# Side-chain replacements in a minibinder against a thioesterase domain

A tyrosine on a helix, close to a strand available for pairing, was the landmark of this binding site. The target was a thioesterase domain-containing protein from Alcaligenaceae, and the binder was a 68-residue miniprotein. All structures and effects on binding described here were computed predictions, not laboratory measurements.

Target sequence: MWWNCRPVAKARLRKSPPDQPWNRCLPSWKHCRLPGPVPGNREAAIPIVIEPKSAESVLNVRVYYEDTDAGGVVFYANYLKFLERARTEWLRALGVEQSALAESEGRLFVVHSLDMSYRKPARLDDYLTIRSRVTRVGRASIHFAQRAERDGELLAQGNIQVCCVDAVHLRPAALPAVVRTKLESLQE

Starting binder: MKKEYKLYDKIKLVVEVEKKPGPFEIAFIFDLYDGDEEIQRIRLRILNITEEEVKYIHKKVEEFVKNL

Predicted complex (target, then binder):
């Protein structure tokens, strides 16, 4: 059953749009907000890629309230966010920052295709392990196989094709050599 | 079972239902076109669901498409 968002409290002085099939409302209630980053000393737990040059990247993700619908279950589309974070953090650990790549090389990464299988839901406070592998590196593409697990149990898995495009015309363009070299060393 | 829908002018949705020995699965395949060129494809599969859940989901898809 699809769950509707709750209205925003009057203190925000805003009206939610009419309810939609997914989580469009702001379920923000000041007494129910999830904890933010710890002030002063460090960000909230920064995801750690354990082996930047290993064949498999691991990202651990705590399911926060913002990742769930009002029933406390991760909405299917939010798995895609976890997978995207895992890819982004892996590239960062390899020294590839996507914003800098756009500025210096005029290249962006976009998802060209993805194939996801959802087996079991994740819930608020679950601690997920996102495992990622590069399965193929093409001229203008990167192919990932990714899994989301909870205590060794497979929750969701997917194959994602990322296309490298030029920033001006958004057409396929060759992977920058620095990126290709790093990714080919990880390819199975 | 396989049904095709046109969503907005540029999106084709295919809904496939497969029963294997065991629980059902339902797949949604969204193809985005620019003219005749497919520029993006998303396939989502929901596994381990009951026949009643498949019927419910399919009904909701048809209601959504009807009200576009």

The starting binder laid its fourth strand alongside target residues V111 to Y118, pairing through the backbones of binder R41, R43, R45 and the adjoining loop residue L47. Side chains alternate between the faces of a strand. On one face, binder I42, L44 and I46 met target L114, M116, Y118 and the landmark tyrosine, Y76. On the other, binder R43 and R45 met the polar target residues D115 and S117.

Each round changed the baseline, meaning the best design up to that point. Replacements always refer to the binder.

## Round 1: P21A and D31Y

Neither binder P21, in a loop, nor D31, in the third strand, had a stable contact with the target. Applied to the baseline, P21A and D31Y favored predicted binding, and both were carried forward.

The binder adopted a different pose, yet neither new residue engaged the target, so their contacts did not explain the gain.

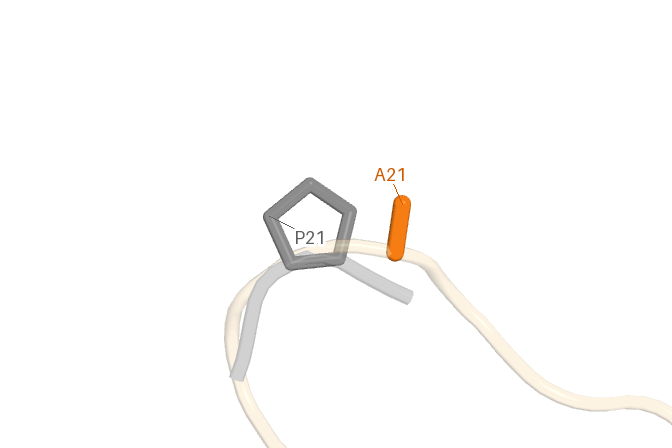
P21A, with the old binder overlaid on the new pose, the old side chain gray and the new one orange; target residues, blue in other close-ups, are too distant to appear. The close-ups each come from a single predicted structure, whose polar contacts are dashed; the text follows the consensus of the predictions, so the two can differ.

## Round 2: R43L

Binder R43 paired with the backbone of target L114 and M116 and rested against D115. According to the structural model, R43L left binding essentially unaffected, and it was not kept.

Leucine preserved all these contacts, suggesting that the pairing here did not need a positive side chain.

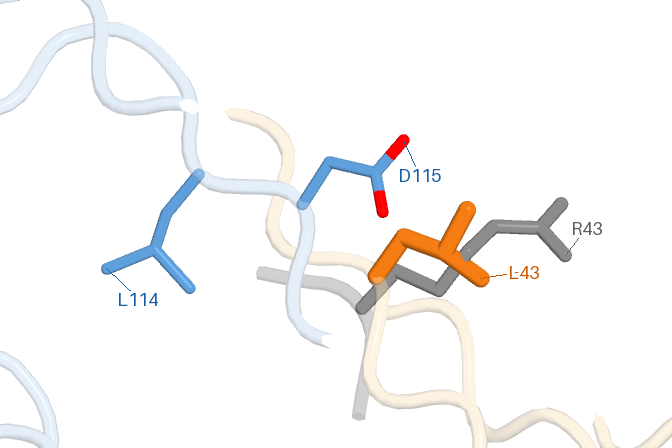
R43L beside target L114 and D115.

## Round 3: E37Y and L44I

Binder E37 had no lasting partner, while L44 lay against target M116 and Y118. With E37Y and L44I tried together, modelled binding held steady, and the baseline stood.

Binder Y37 reached target R171 and P172, while I44 kept target Y118 but lost M116. Gains and losses may have cancelled.

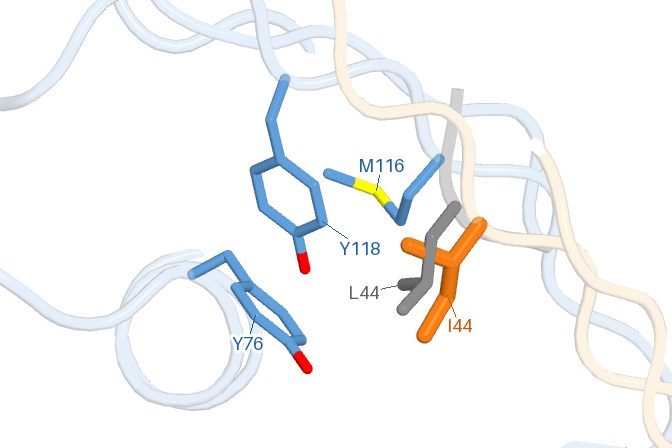
L44I with target Y76, M116 and Y118, the old binder overlaid on the new pose.

## Round 4: D34T and R41I

Binder D34 made no consistent target contact, whereas R41 formed backbone hydrogen bonds with target H112 and L114. Introduced into the baseline, D34T and R41I disfavored predicted binding and were dropped.

In a different pose, binder I41 paired only with target L114. Loss of the H112 pairing was a plausible cause, though neither replacement was tested alone.

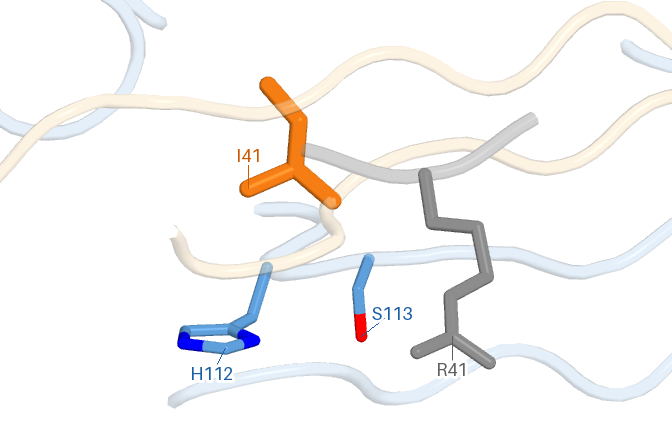
R41I near target H112 and S113, the old binder overlaid on the new pose.

## Round 5: I39A and K60R

Binder I39 touched target P7, and K60, on the binder's helix, leaned on target F75. According to the model, I39A with K60R decreased binding, so the baseline remained.

Binder R60 still met target F75, but A39 only grazed target P27 and H112. Trimming a hydrophobic side chain may have cost useful packing, although the arginine could also have contributed.

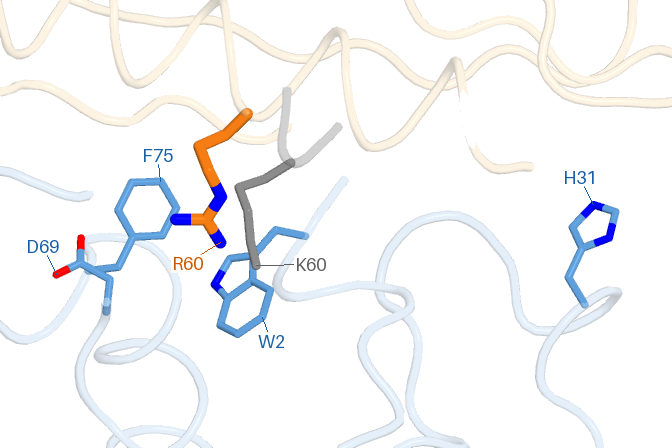
K60R among target W2, H31, D69 and F75.

## Round 6: P23E and L47E

Binder P23 had no regular target partner; L47 paired with the backbone of target Y118 and lay against R119. When P23E and L47E were tried, predicted binding dropped, and both were discarded.

Binder E47 kept those contacts and added a hydrogen bond to target S117 and a salt bridge to R119. Elsewhere, binder R45 lost its salt bridge to target D115. New polar contacts may not have repaid the cost of shedding water, or removing proline may have loosened its loop.

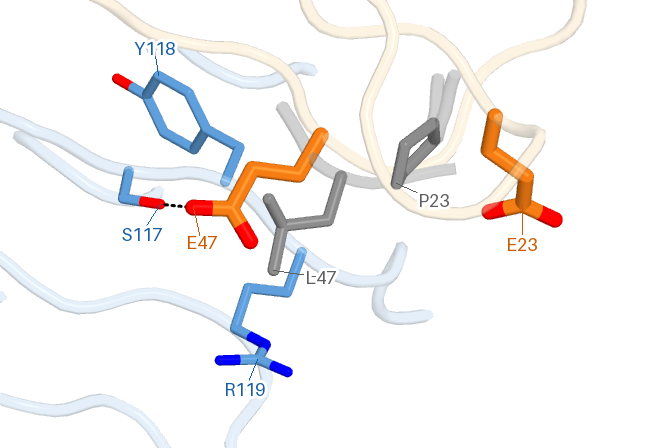
L47E and P23E, with target S117, Y118 and R119.

## Round 7: E38K and R43N

Binder E38 lacked a stable contact, and R43 lay along target L114, D115 and M116. Applied to the baseline, E38K and R43N were neutral for predicted binding and were not retained.

Binder N43 kept the pairing and hydrogen-bonded to target D115, while binder K38 brushed target H112. The salt bridge to target D115 passed from binder R45 to R41, suggesting that neighboring arginines could stand in for each other.

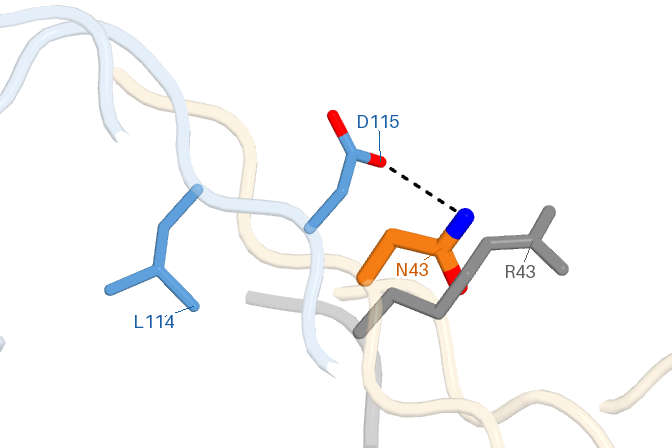
R43N beside target L114 and D115.

## Round 8: D34E and R45L

Binder D34 had no steady partner, while R45 paired with target M116 and Y118 and formed a salt bridge with D115. In the model, D34E with R45L left binding about the same, and the baseline stayed.

Binder L45 gave up the salt bridge but kept the backbone bonds and settled against target S117. As at position 43, the charge appeared dispensable.

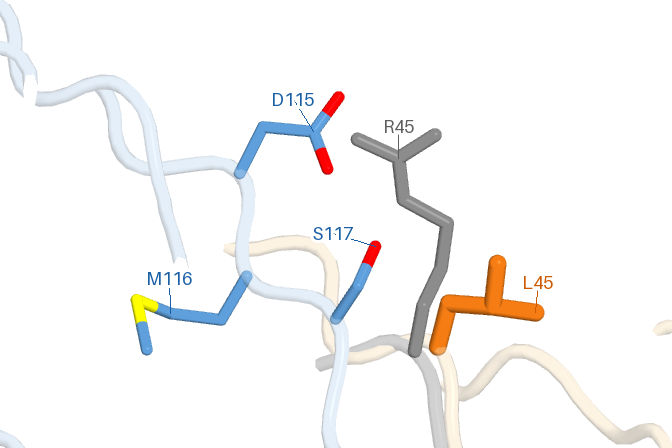
R45L with target D115, M116 and S117.

## Round 9: R41P

Binder R41 used its backbone to hold target H112 and L114. With R41P, predicted binding fell sharply, and the replacement was rejected.

The model could no longer place the binder reliably. Proline lacks the amide hydrogen used in strand pairing and restricts backbone shape, so it probably disrupted the paired strand.

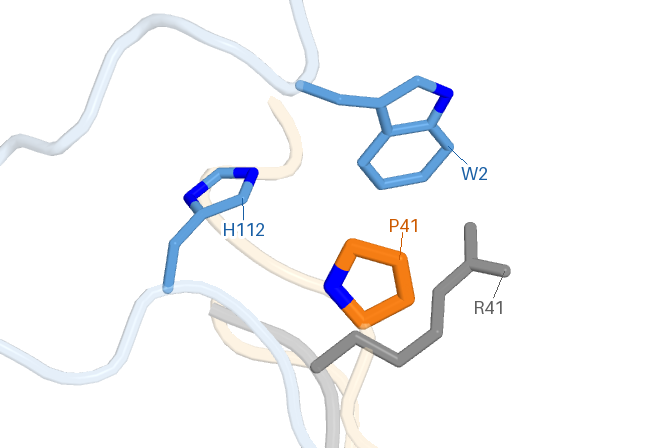
R41P near target W2 and H112, the variant overlaid on the earlier design's pose.

## Round 10: L32K

Binder L32, in the third strand, had no persistent contact with the target. Made on the baseline, L32K strongly disfavored predicted binding and was set aside.

No dependable arrangement of the complex emerged, so contacts offered no explanation. One possibility was that leucine supported the binder's hydrophobic core, where a charge would be costly to bury.

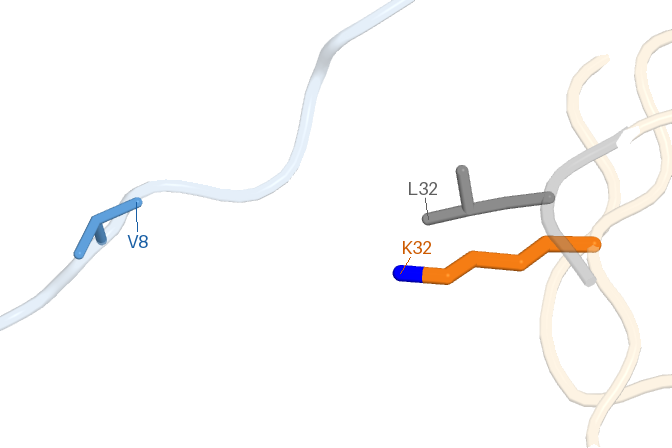
L32K with target V8.

## Round 11: R41Y and I42M

Binder R41 paired with target H112 and L114, and binder I42 pressed against that same leucine. According to the model, R41Y with I42M left binding roughly unchanged, and neither was adopted.

Binder Y41 preserved the pairing and touched target S113, while binder M42 reached target W2 as well as L114. Arginine thus seemed replaceable at position 41, at least alongside this methionine.

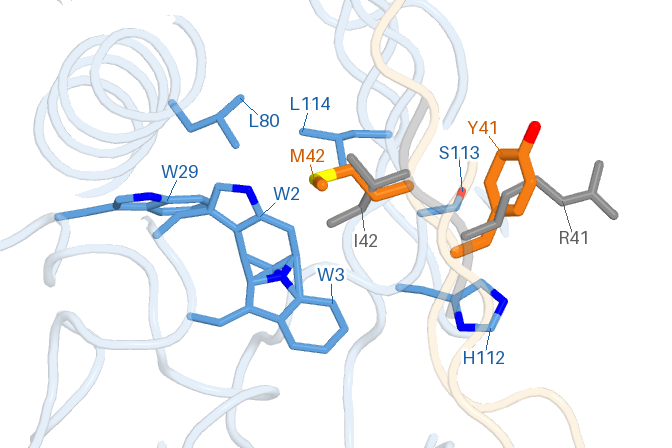
I42M and R41Y among target W2, W3, W29, L80, H112, S113 and L114.

## Round 12: R41D

Binder R41, the backbone partner of target H112 and L114, was changed to aspartate. With R41D tried alone, modelled binding dropped, and the baseline was kept.

Binder D41 retained the pairing and touched target S113, so lost backbone bonds were not the explanation. Aspartate's low preference for strands, or its charge near target D115, may have been responsible.

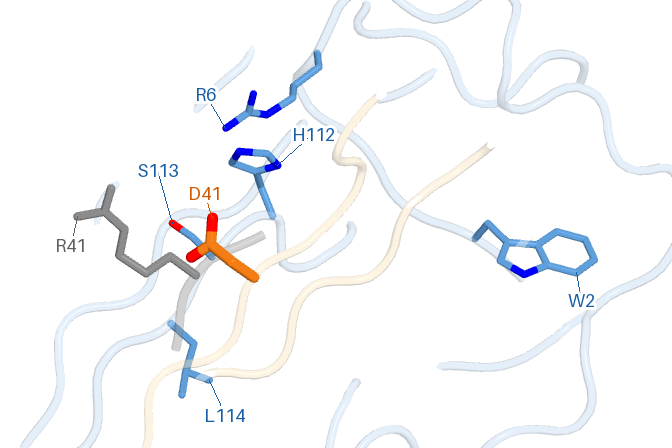
R41D with target W2, R6, H112, S113 and L114.

## Round 13: L13M

Binder L13, in the second strand, touched target L26. Applied to the baseline, L13M was neutral in the prediction and was not carried forward.

Methionine found no stable partner, while in the shifted pose binder I57 met target W3. The contact with target L26 was apparently minor or readily offset.

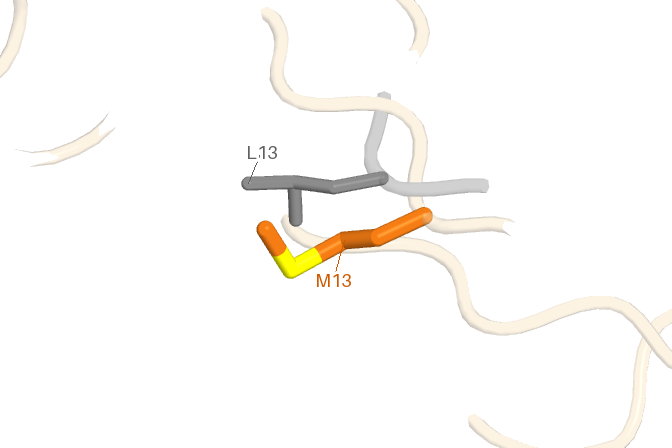
L13M, with the old binder overlaid on the new pose and no target residue near enough to draw.

## Round 14: R41L and R43L

Binder R41 and R43 together paired with target H112, L114 and M116, and R43 also touched target D115. The model indicated that R41L with R43L decreased binding, and the pair was dropped.

The pose changed. Binder L43 kept its contacts, but L41 lost the pairing with target H112, as isoleucine had. Since R43L alone had been neutral, R41L or its combination with R43L was the likely cause.

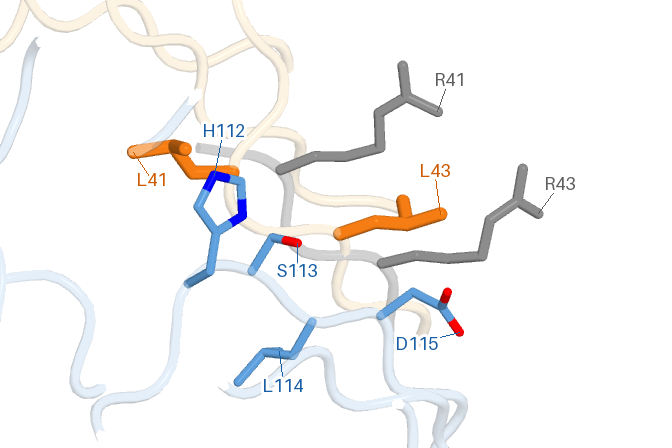
R43L and R41L along target H112, S113, L114 and D115, the old binder overlaid on the new pose.

## Round 15: Y56L and V61L

On the binder's helix, Y56 hydrogen-bonded to target D69 and lay against F75, while binder V61 had no regular partner. When Y56L and V61L were tried, predicted binding fell, and neither was kept.

Neither leucine held a target contact. Losing tyrosine's ring and hydroxyl offered a reasonable explanation, though an effect of V61L could not be excluded.

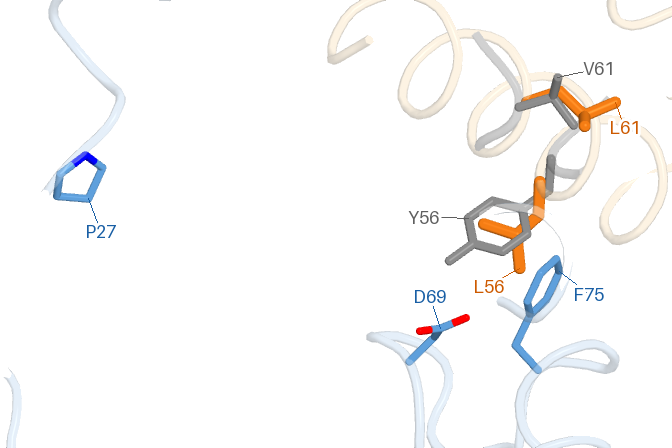
Y56L and V61L with target P27, D69 and F75.

## Round 16: K10N and F64W

Binder K10, in a loop, made no lasting contact, and F64, on the helix, touched target L26 and K30. Applied to the baseline, K10N and F64W favored predicted binding, and both were carried forward.

Binder W64 now lay against target M1 and W3, while binder N10 remained unengaged. Binder D34 and E37 also gained salt bridges to target R12. The larger ring may have suited this hydrophobic patch, but the two replacements were never separated.

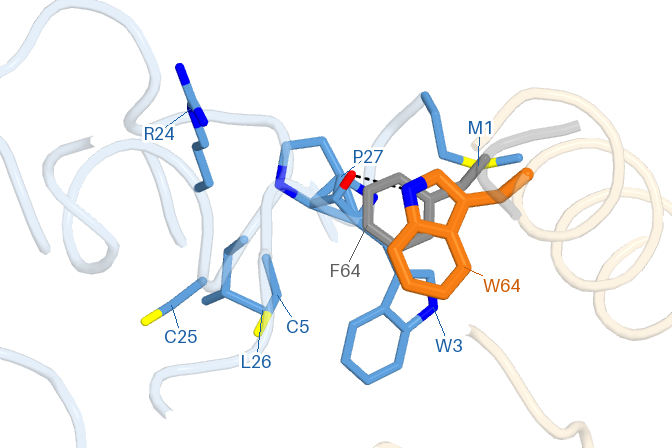
F64W among target M1, W3, C5, R24, C25, L26 and P27.

## Round 17: I57H

Binder I57, on the helix, sat against the aromatic target residues W2, F75 and Y76. According to the structural model, I57H greatly increased binding, and it joined the baseline.

Histidine both contacted target Y76 and hydrogen-bonded to it. As the pose shifted, binder I42 met target W2, binder K60 met target F75, and binder Y8 met target R12, although salt bridges to target R12 and D115 were lost. A ring with polar nitrogens probably complemented tyrosine in a way that isoleucine could not.

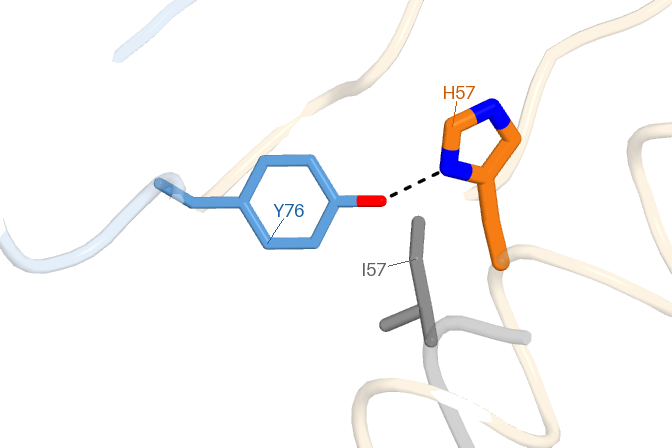
I57H beside target Y76, the old binder overlaid on the new pose.

## Round 18: D34K and Q40S

Binder D34 again had no stable partner. Binder Q40 lay against target W2 and hydrogen-bonded both to it and to the backbone of V111. With D34K and Q40S tried together, modelled binding dropped, and the baseline stood.

Binder S40 bonded to the backbone of target V111 and H112 but lost W2, and binder K34 found no partner. Serine was probably too short to do glutamine's job, though the charge reversal may also have mattered.

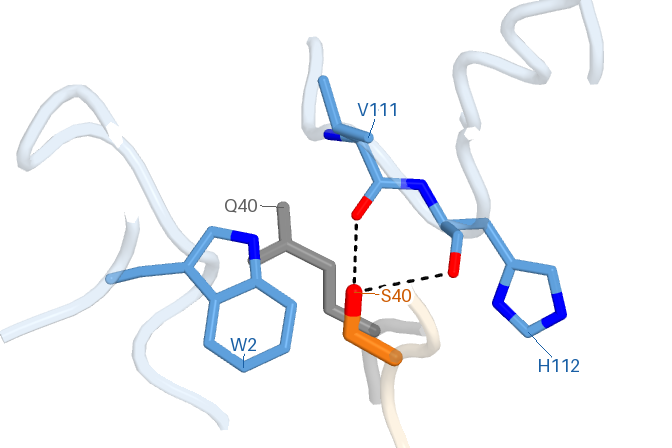
Q40S with target W2, V111 and H112.

## What the predictions favored

The best design came from round 17. It carried K10N, P21A, D31Y, I57H and F64W, had a confidently modelled interface, and ranked far above the start in predicted binding.

Final binder: MKKEYKLYDNIKLVVEVEKKAGPFEIAFIFYLYDGDEEIQRIRLRILNITEEEVKYHHKKVEEWVKNL

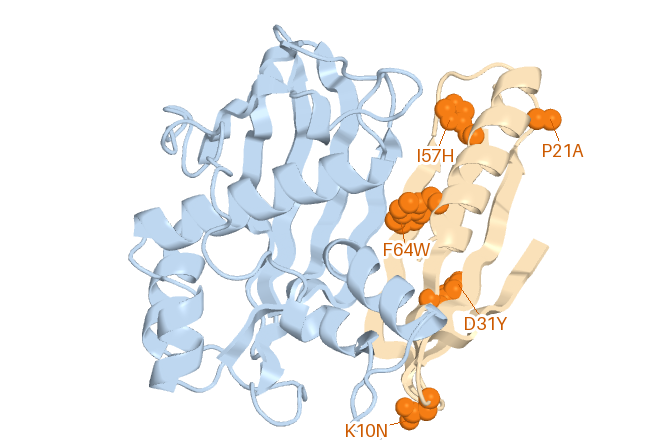
The final complex, with the target pale blue, the binder pale orange and side chains that differ from the start shown as orange spheres.

The predictions favored an intact strand pairing, with the backbones of binder positions 41, 43, 45 and 47 meeting target H112, L114, M116 and Y118. Hydrophobic side chains at binder 42, 44 and 46 covered target W2, W3, L114, M116, Y118 and Y76, while glutamine at 40 linked target W2 and V111. The polar face was more tolerant at binder 43 and 45, where either arginine could give way to leucine. Position 41 fared best with arginine, or with tyrosine alongside M42.

On the binder's helix, the clearest preference was for histidine at 57, facing target Y76. The best design also placed tryptophan at 64 against target W2, W3, F75 and A77, and lysine at 60 in a salt bridge with target D69.

The predictions argued most strongly against proline at binder 41 and lysine at 32, and also against aspartate at 41. With less certainty, because they came in pairs, they discouraged isoleucine or leucine at 41, small side chains at 39 and 40, glutamate at 47 and leucine in place of tyrosine at 56.